The starting design was an antibody Fv directed at the BRCT domain of DNA ligase from Wolbachia pipientis subsp. Culex pipiens. All structures and binding outcomes described here were computed, not measured.

Target sequence: SSDSFLNNKIIVFTGKLRAMSRGEAKVRAKVLGAKISSSLSTKTDYLIAGEDPGSKYKKAMELGVEILDEEQWNRLC

Starting design: VH: QVQLVQSGAEVKKPGASVKVSCKGSGYEFAERTLHWVRQAPGQRLEWIGEIKPFIVNTKYNQKFKGRVTLTVDISASTAYMELSSLRSEDTAVYYCARGQRVPRNADGNIWGQGTLVTVSS VL: DVVMTQSPLSLPVTPGEPASISCRSSQSLLNSYGYTSLNWYLQKPGQSPQLLIIGVSNRLSGVPDRFSGSGSGTDFTLKISRVEAEDVGVYYCMQYSYSSITFGQGTKVEIK

Modelled complex:
């Protein structure tokens, strides 16, 4: 929905989610009005980090991008 | 521009509670994690906890679990830290802080001015 | 909790000379994702703390080149290659994670 908290937010997913596939997560994010990017940048609003998130997690920590774990992501869905 | 402004100093007796406010301005308050940190006289900095306002999600330092409550009033762009069952060792300067966001120094490292809480009988 | 131990706790320095501050953690700060969550802060007299270095060695923009961080695992160092009067204050190392943050005791740097 365009009324969601994620409306017009730029989101990057990284790592493996336990409760859903990345494809499902991206669909849910788009329904909530989010813009999904494959790369992390200073324009990224949130990184959604599942298991083993790799270099995007490190970049987010260095840039100060807000990081949500899977539990926090599920609260937005 | 971006500011965190805290409520004034407090004097409390042991066993009482204190609620420190932290008003954010110059940025989208609901979108950023806010941390609380304290510093007793002559002592190290000590992390109390954090709150993510937009999902109302808190994490607490285990040391304070059961005595601290972090809340927000998004419409007032204000966060609150309430510490109960105060003891003399809770005497400290309490800070709220927001993480910095890059490009490095674009937002800066934003801390409130600190709130002195004195617990004495 | 991860205990952070700094040494020395007091460091009087002569202006223009180097300074070195050690920080040791009670357990490795290298997480399973390859990030080492060790930051350095400076608290100048009468001021709130300010962040200098992120992730062991990454200096924030605006922080002078004379500051450098190094280390791995459990042993970390902040160096000031040539101390200036404006560098006085208390330096803290800090480990950071989603579930906990702990600081070292602080190292007070002052001009002798």
């Amino acid at each position: 929905s365009s009324d969601s908290f994620l409306n017009n937010k730029i989101i990057v997913f990284t790592g493996k989610l336990r409760a859903m596939s990345r494809g499902e997560a991206k669909v849910r994010a788009k329904v909530l009005g989010a813009k999904i990017s494959s790369s992390l940048s200073t324009k990224t609003d949130y990184l959604i980090a599942g298991e083993d998130p790799g270099s995007k997690y490190k970049k987010a920590m260095e840039l100060g991008v807000e990081i949500l774990d899977e539990e926090q992501w599920n609260r937005l869905c | 521009q971006v500011q965190l402004v805290q409520s004034g100093a407090e004097v409390k007796k042991p066993g009482a509670s204190v609620k420190v406010s932290c008003k954010g301005s110059g940025y989208e308050f609901a979108e950023r994690t806010l941390h609380w940190v304290r510093q007793a006289p002559g002592q190290r900095l000590e992390w109390i906890g954090e709150i993510k306002p937009f999902i109302v999600n808190t994490k607490y330092n285990q040391k304070f679990k059961g005595r601290v409550t972090l809340t927000v009033d998004i419409s007032a762009s204000t966060a609150y830290m309430e510490l109960s069952s105060l003891r003399s060792e809770d005497t400290a300067v309490y800070y709220c802080a927001r993480g910095q966001r890059v490009p490095r120094n674009a937002d800066g490292n934003i801390w409130g001015q600190g709130t002195l809480v004195t617990v004495s009988s | 909790d991860v205990v952070m131990t700094q040494s020395p706790l007091s460091l009087p320095v002569t202006p223009g000379e180097p300074a070195s501050i050690s920080c040791r953690s009670s357990q490795s700060l290298l997480n399973s994702y390859g990030y080492t969550s060790l930051n350095w802060y400076l608290q100048k007299p009468g001021q709130s703390p300010q962040l200098l270095i992120i992730g062991v060695s990454n200096r924030l923009s605006g922080v002078p080149d004379r500051f450098s961080g190094s280390g791995s695992g459990t042993d970390f160092t902040l160096k000031i290659s040539r101390v200036e009067a404006e560098d006085v204050g208390v330096y803290y190392c800090m480990q950071y994670s989603y579930s906990s943050i702990t600081f070292g005791q602080g190292t007070k740097v002052e001009i002798k």

Binder residues are marked HC (heavy chain) or LC (light chain), and unmarked residues belong to the target. Numbering is sequential along each chain and follows no antibody scheme.

In the starting model, CDR-H1 and CDR-H2 surrounded target E66 with HC R32, T33 and K52, while HC E31 paired with target K9. HC F54 and I55 covered a largely hydrophobic patch that included target F5, Y46, L68 and L76. CDR-H3 bonded to the target backbone at T42, T44 and L63, and LC tyrosines rested against the helix bearing Y57, K58 and M61.

## Trial 1: LC position 35

The substitution was Y to K at LC position 35, in CDR-L1, where the tyrosine lay against target K58 and M61. Upon this change, the complex was predicted to form far less readily. No reliable pose emerged. Lysine probably sacrificed ring packing while bringing a positive charge close to K58.

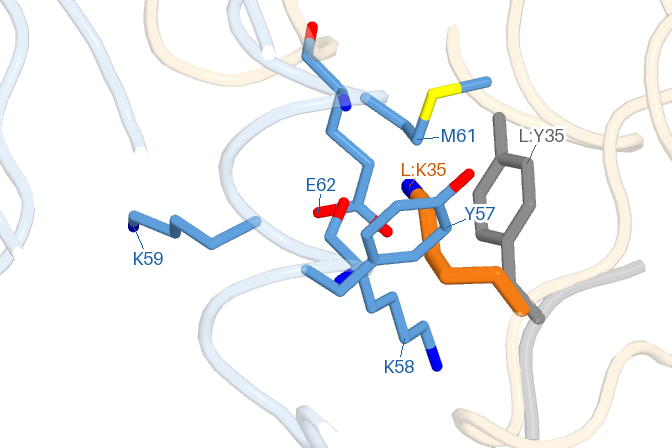
Y (gray) to K (orange) at LC position 35 is overlaid on the earlier pose, with target residues including K58 and M61 in blue. Only one of the repeated predictions is pictured each time, with dashes for its possible hydrogen bonds; only those that persist from model to model count as bonds in the text.

## Trial 2: HC position 102

HC V102, in CDR-H3, touched target L63 and shared a backbone hydrogen bond with it. When V to N at position 102 was introduced, predicted binding loosened. Asparagine only grazed T42, L63 and G64, and HC R32, T33 and R101 each lost a polar contact. The nonpolar valine may have seated the loop and steadied those interactions.

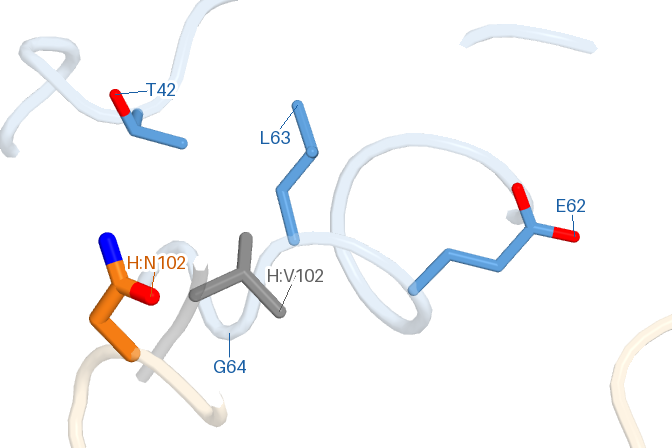
V to N at HC position 102 is shown with target T42, L63 and G64.

## Trial 3: LC positions 58 and 98

This trial combined N to Y at LC position 58 (CDR-L2) with Y to W at LC position 98 (CDR-L3). The original residues lightly brushed target E62 and Y57, respectively. Set against the running best, the variant's predicted affinity came out far behind. It could not be placed with confidence. Either larger side chain may have crowded the interface, but their effects were not separated.

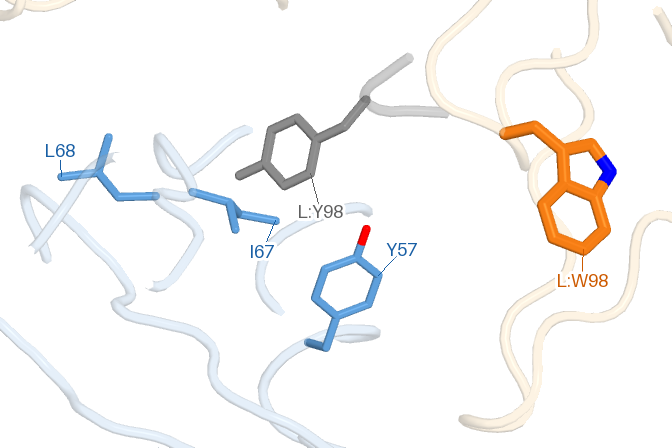
Y to W at LC position 98 is overlaid on the earlier pose near target Y57, I67 and L68.

## Trial 4: HC position 33

HC T33, in CDR-H1, hydrogen-bonded to target E66 through both backbone and side chain. When the binder carried T to R at position 33, its computed affinity fell sharply. The binding mode was unresolved. Although arginine complements glutamate in charge, it was probably too long for this close approach.

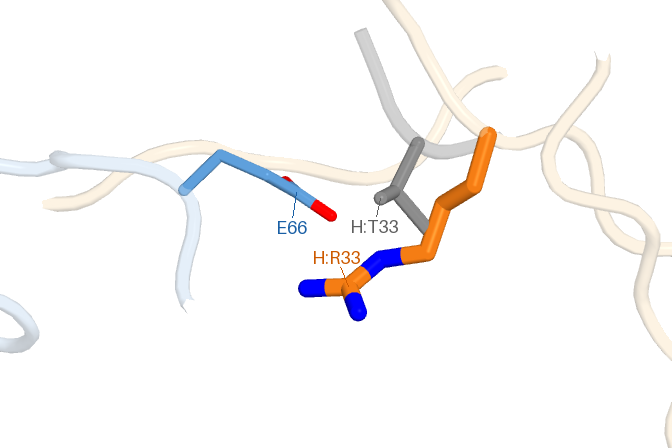
T to R at HC position 33 is shown with target E66.

## Trial 5: HC position 31

HC E31, in CDR-H1, lay against target K9 and formed a salt bridge with it. With E to D at position 31 in place, the binder was predicted to outbind the running best, and replaced it. Aspartate kept the salt bridge and hydrogen-bonded to Y46, while HC R32 gained contacts with E66 and the G64 backbone. The shorter side chain may have drawn the loop closer, outweighing the like charge of nearby target D45.

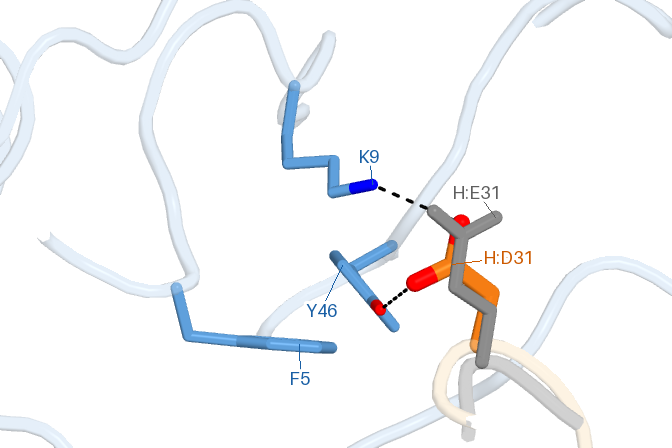
E to D at HC position 31 is shown with target F5, K9 and Y46.

## Trial 6: HC position 57

Here N to E at HC position 57 was examined, at a CDR-H2 site that hydrogen-bonded to target Q72. Predicted binding was enhanced, and the substitution was carried forward. Glutamate retained that bond and added a salt bridge to R75 on the same helix, which likely explained the gain. HC F54 and I55 also gained packing, although HC D31 lost a hydrogen bond to Y46 and HC R32 its packing against E66.

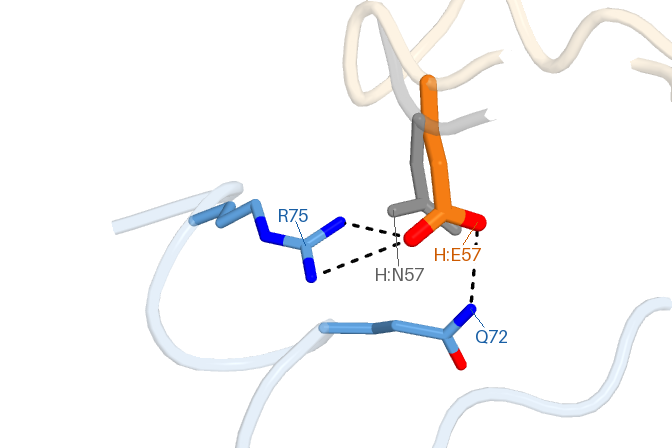
N to E at HC position 57 is shown with target Q72 and R75.

## Trial 7: HC position 32

HC R32, in CDR-H1, formed a salt bridge with target E66. Upon substitution of R to Y at position 32, the modelled complex formed far less readily. Tyrosine found no stable contact, and HC D31 and T33 lost backbone hydrogen bonds. New CDR-H3 contacts did not compensate, suggesting that the arginine helped anchor CDR-H1.

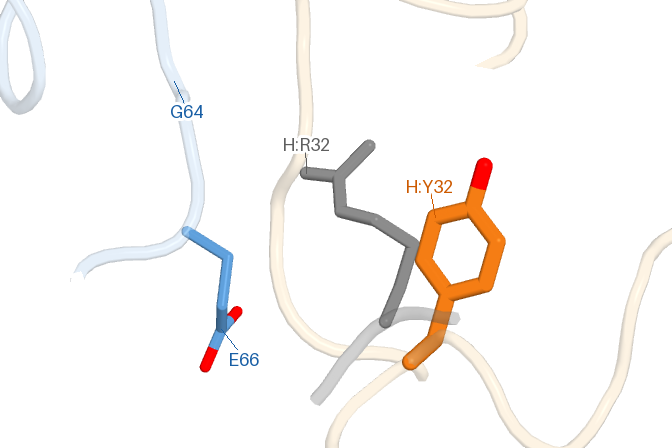
R to Y at HC position 32 is shown with target G64 and E66.

## Trial 8: HC position 28 and LC position 96

E to N at HC position 28 (CDR-H1) was paired with Y to F at LC position 96 (CDR-L3). The glutamate had no persistent target contact, and the tyrosine rested on target M61. Introducing both gave tighter predicted binding and a new running best. Asparagine likewise made no lasting contact, and phenylalanine remained on M61. A less polar ring may suit methionine, but the contacts did not explain the gain, and neither substitution was tested alone.

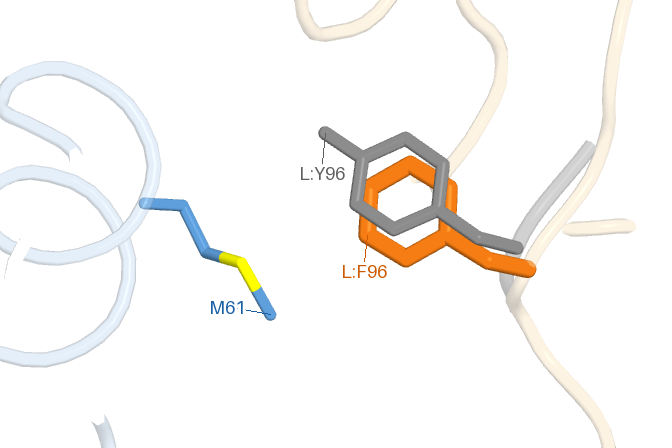
Y to F at LC position 96 is shown with target M61.

## Trial 9: HC position 32 and LC position 31

R to H at HC position 32 accompanied N to G at LC position 31 (CDR-L1). The arginine engaged target E66 and the G64 backbone, and the asparagine hydrogen-bonded to Y57. The variant's computed affinity came out far behind that of the running best. No dependable pose was obtained, and lost polar contacts on either chain could have been responsible.

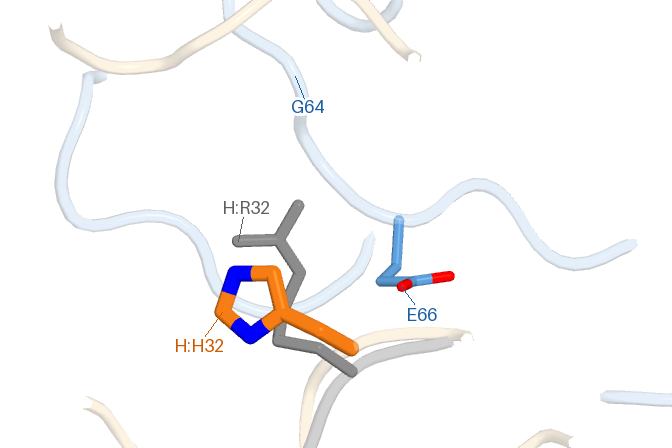
R to H at HC position 32 is overlaid on the earlier pose beside target G64 and E66.

## Trial 10: HC position 32

R to T at HC position 32 replaced the same partner of target G64 and E66, with no second change. When the binder carried threonine, its predicted affinity fell. The new residue made only glancing contact with E66, presumably lacking both the reach and the charge of arginine.

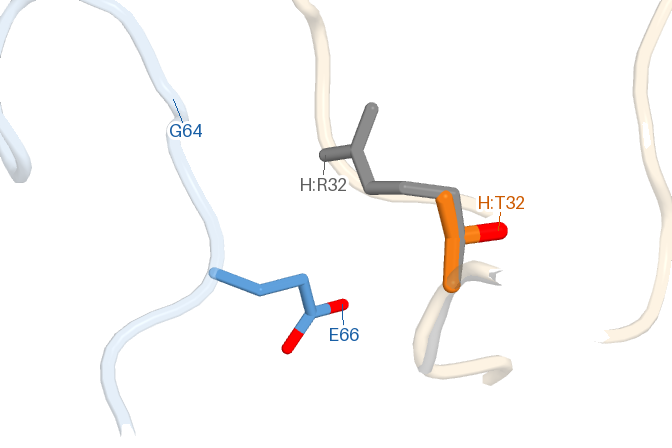
R to T at HC position 32 is shown with target G64 and E66.

## Trial 11: HC position 54

HC F54, in CDR-H2, nestled among target F5, Y46, E66 and L68. With F to Y at position 54 in place, the binder was predicted to underperform the running best by a wide margin. Its placement was uncertain. The mostly nonpolar site may have had neither room nor a suitable partner for the added hydroxyl.

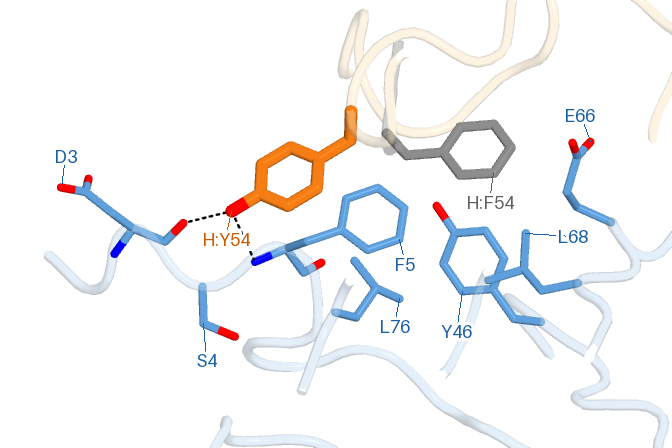
F to Y at HC position 54 is shown with target F5, Y46, E66 and L68.

## Trial 12: HC position 32

Here R to Y at HC position 32 was examined again, in the updated running best, where arginine contacted target G64 and E66. Predicted binding was greatly diminished. Tyrosine again had no steady partner, and HC D31 and T33 lost backbone hydrogen bonds while HC R101 shifted toward target D45. The repeated pattern supported an anchoring role for HC R32.

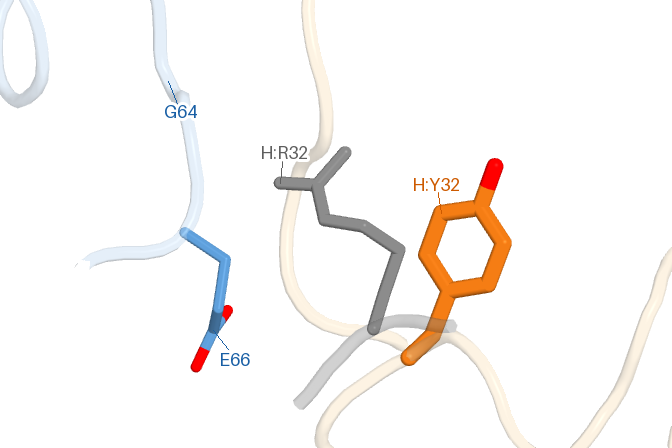
R to Y at HC position 32 is shown beside target G64 and E66.

## Trial 13: HC position 101

HC R101, in CDR-H3, hydrogen-bonded to the backbone of target T42 and T44 and touched G64. Upon substitution of R to K at position 101, the complex was predicted to form about as readily, and the running best kept arginine. Lysine preserved those bonds, lay against T42 and V65, and formed a salt bridge with D45. Either long, positive side chain apparently suited the backbone carbonyls of this loop.

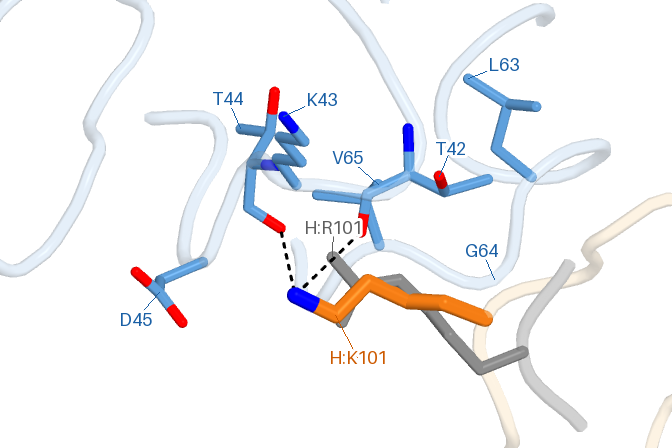
R to K at HC position 101 is shown with target T42, T44, D45, G64 and V65.

## Trial 14: HC positions 55 and 57

I to T at HC position 55 was combined with E to D at HC position 57. The isoleucine covered target Q72, R75 and L76, and the glutamate bonded to Q72 and R75. Introducing the pair gave much looser predicted binding, with no trustworthy pose. Reduced hydrophobic contact, a shorter reach toward R75, or both may have contributed.

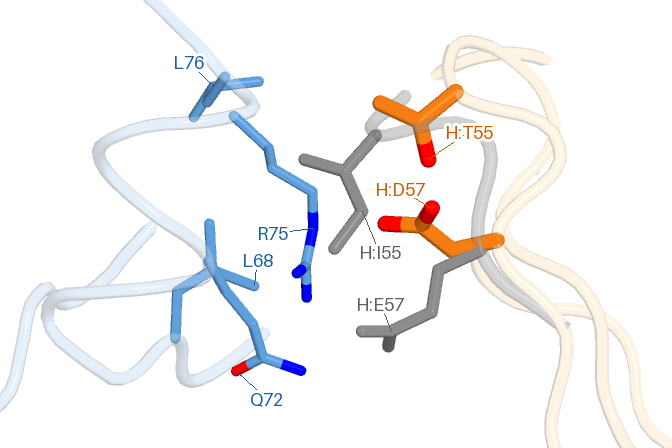
I to T at HC position 55 and E to D at HC position 57 are overlaid on the earlier pose near target Q72, R75 and L76.

## Trial 15: HC position 52

The substitution was K to S at HC position 52, in CDR-H2, where lysine formed a salt bridge with target E66. Against the running best, the modelled affinity came out far behind. No clear binding mode was found. A short, neutral serine presumably could not replace that charge pair.

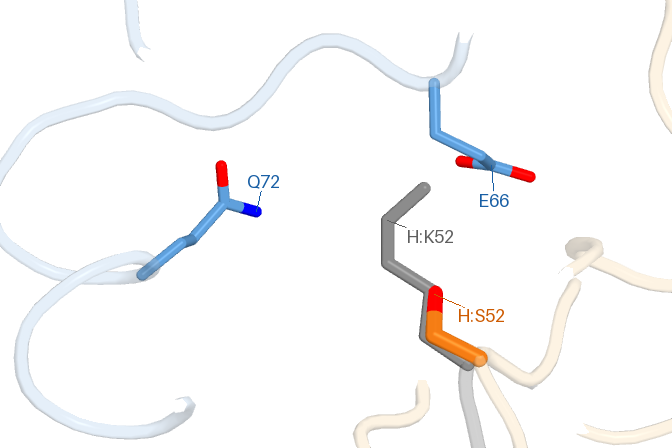
K to S at HC position 52 is overlaid on the earlier pose near target E66 and Q72.

## Trial 16: HC positions 31 and 54

D to G at HC position 31 came with F to W at HC position 54. The aspartate bonded to target K9 and Y46, and the phenylalanine occupied the patch around F5 and L68. When the binder carried both, its expected affinity fell steeply, and its pose was unresolved. The missing salt bridge, a more flexible loop or the bulkier ring could each have contributed.

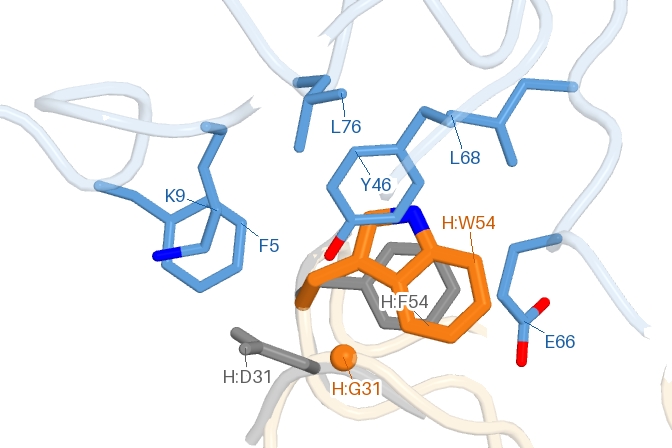
D to G at HC position 31 and F to W at HC position 54 are overlaid on the earlier pose near target F5, K9, Y46 and L68.

## Trial 17: HC position 33

T to H at HC position 33 replaced the threonine that hydrogen-bonded to target E66. With histidine in place, the binder was predicted to fall far short of the running best. It could not be positioned reliably. As with arginine, the larger side chain probably prevented a close approach to E66.

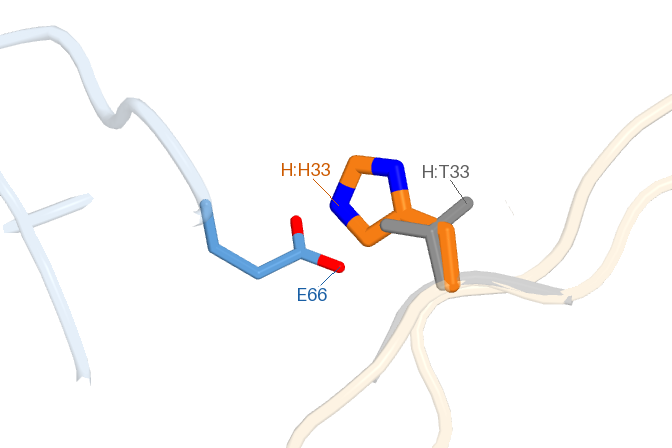
T to H at HC position 33 is shown with target E66.

## Trial 18: HC position 54

Here F to G at HC position 54 was examined, removing the ring that contacted target F5, Y46, E66 and L68. Computed binding was strongly diminished. Glycine only skimmed F5, and HC D31, R32 and P103 also lost contacts. The ring therefore seemed both to fill the patch and to steady the other loops.

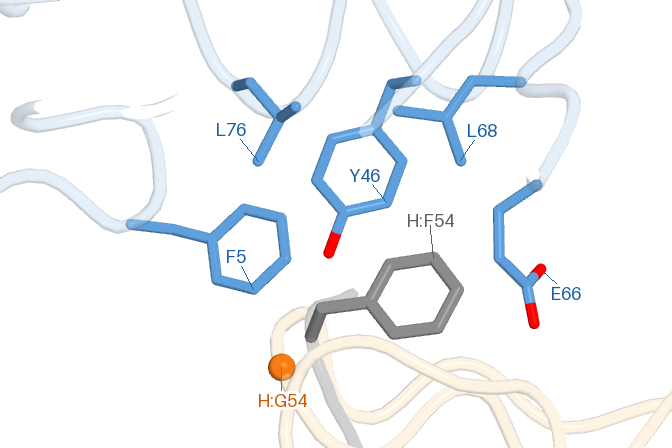
F to G at HC position 54 is shown with target F5, Y46, E66 and L68.

## The overall best design

The best design was that of trial 8, whose predicted binding was far better than that of the start. It carried E to N at position 28, E to D at position 31 and N to E at position 57 in the HC, and Y to F at position 96 in the LC.

Final design: VH: QVQLVQSGAEVKKPGASVKVSCKGSGYNFADRTLHWVRQAPGQRLEWIGEIKPFIVETKYNQKFKGRVTLTVDISASTAYMELSSLRSEDTAVYYCARGQRVPRNADGNIWGQGTLVTVSS VL: DVVMTQSPLSLPVTPGEPASISCRSSQSLLNSYGYTSLNWYLQKPGQSPQLLIIGVSNRLSGVPDRFSGSGSGTDFTLKISRVEAEDVGVYYCMQFSYSSITFGQGTKVEIK

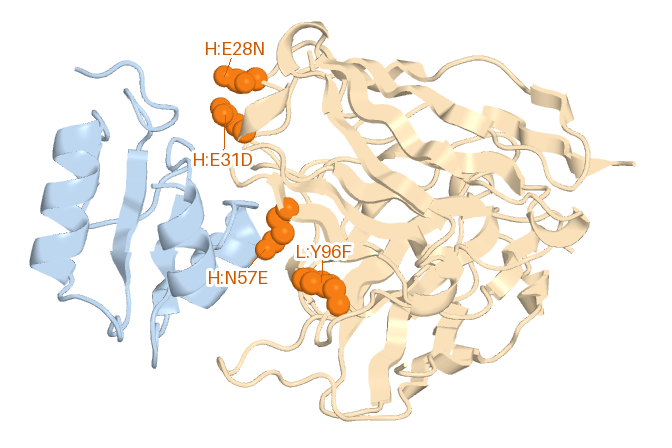
The whole final complex is shown with the target in pale blue, the binder in pale orange and the side chains that differ from the start as orange spheres.

## What the predictions favored

The predictions favored a close polar fit around target E66, with arginine at HC 32, a compact threonine at HC 33 and lysine at HC 52. The adjoining hydrophobic patch preferred phenylalanine at HC 54. Acidic residues suited the target's flanking positive charges, with aspartate at HC 31 facing K9 and glutamate at HC 57 facing R75. In CDR-H3, HC 101 accepted arginine or lysine, and HC 102 preferred nonpolar valine to asparagine. The helix bearing K58 and M61 favored tyrosine over lysine at LC 35. Support for HC N28, HC I55 and LC F96 came only from paired substitutions.

The changes to avoid were removing a positive charge beside target E66, enlarging HC 33, deleting or hydroxylating the ring at HC 54, and placing charged or small polar side chains where the binder packed against target M61 and L63.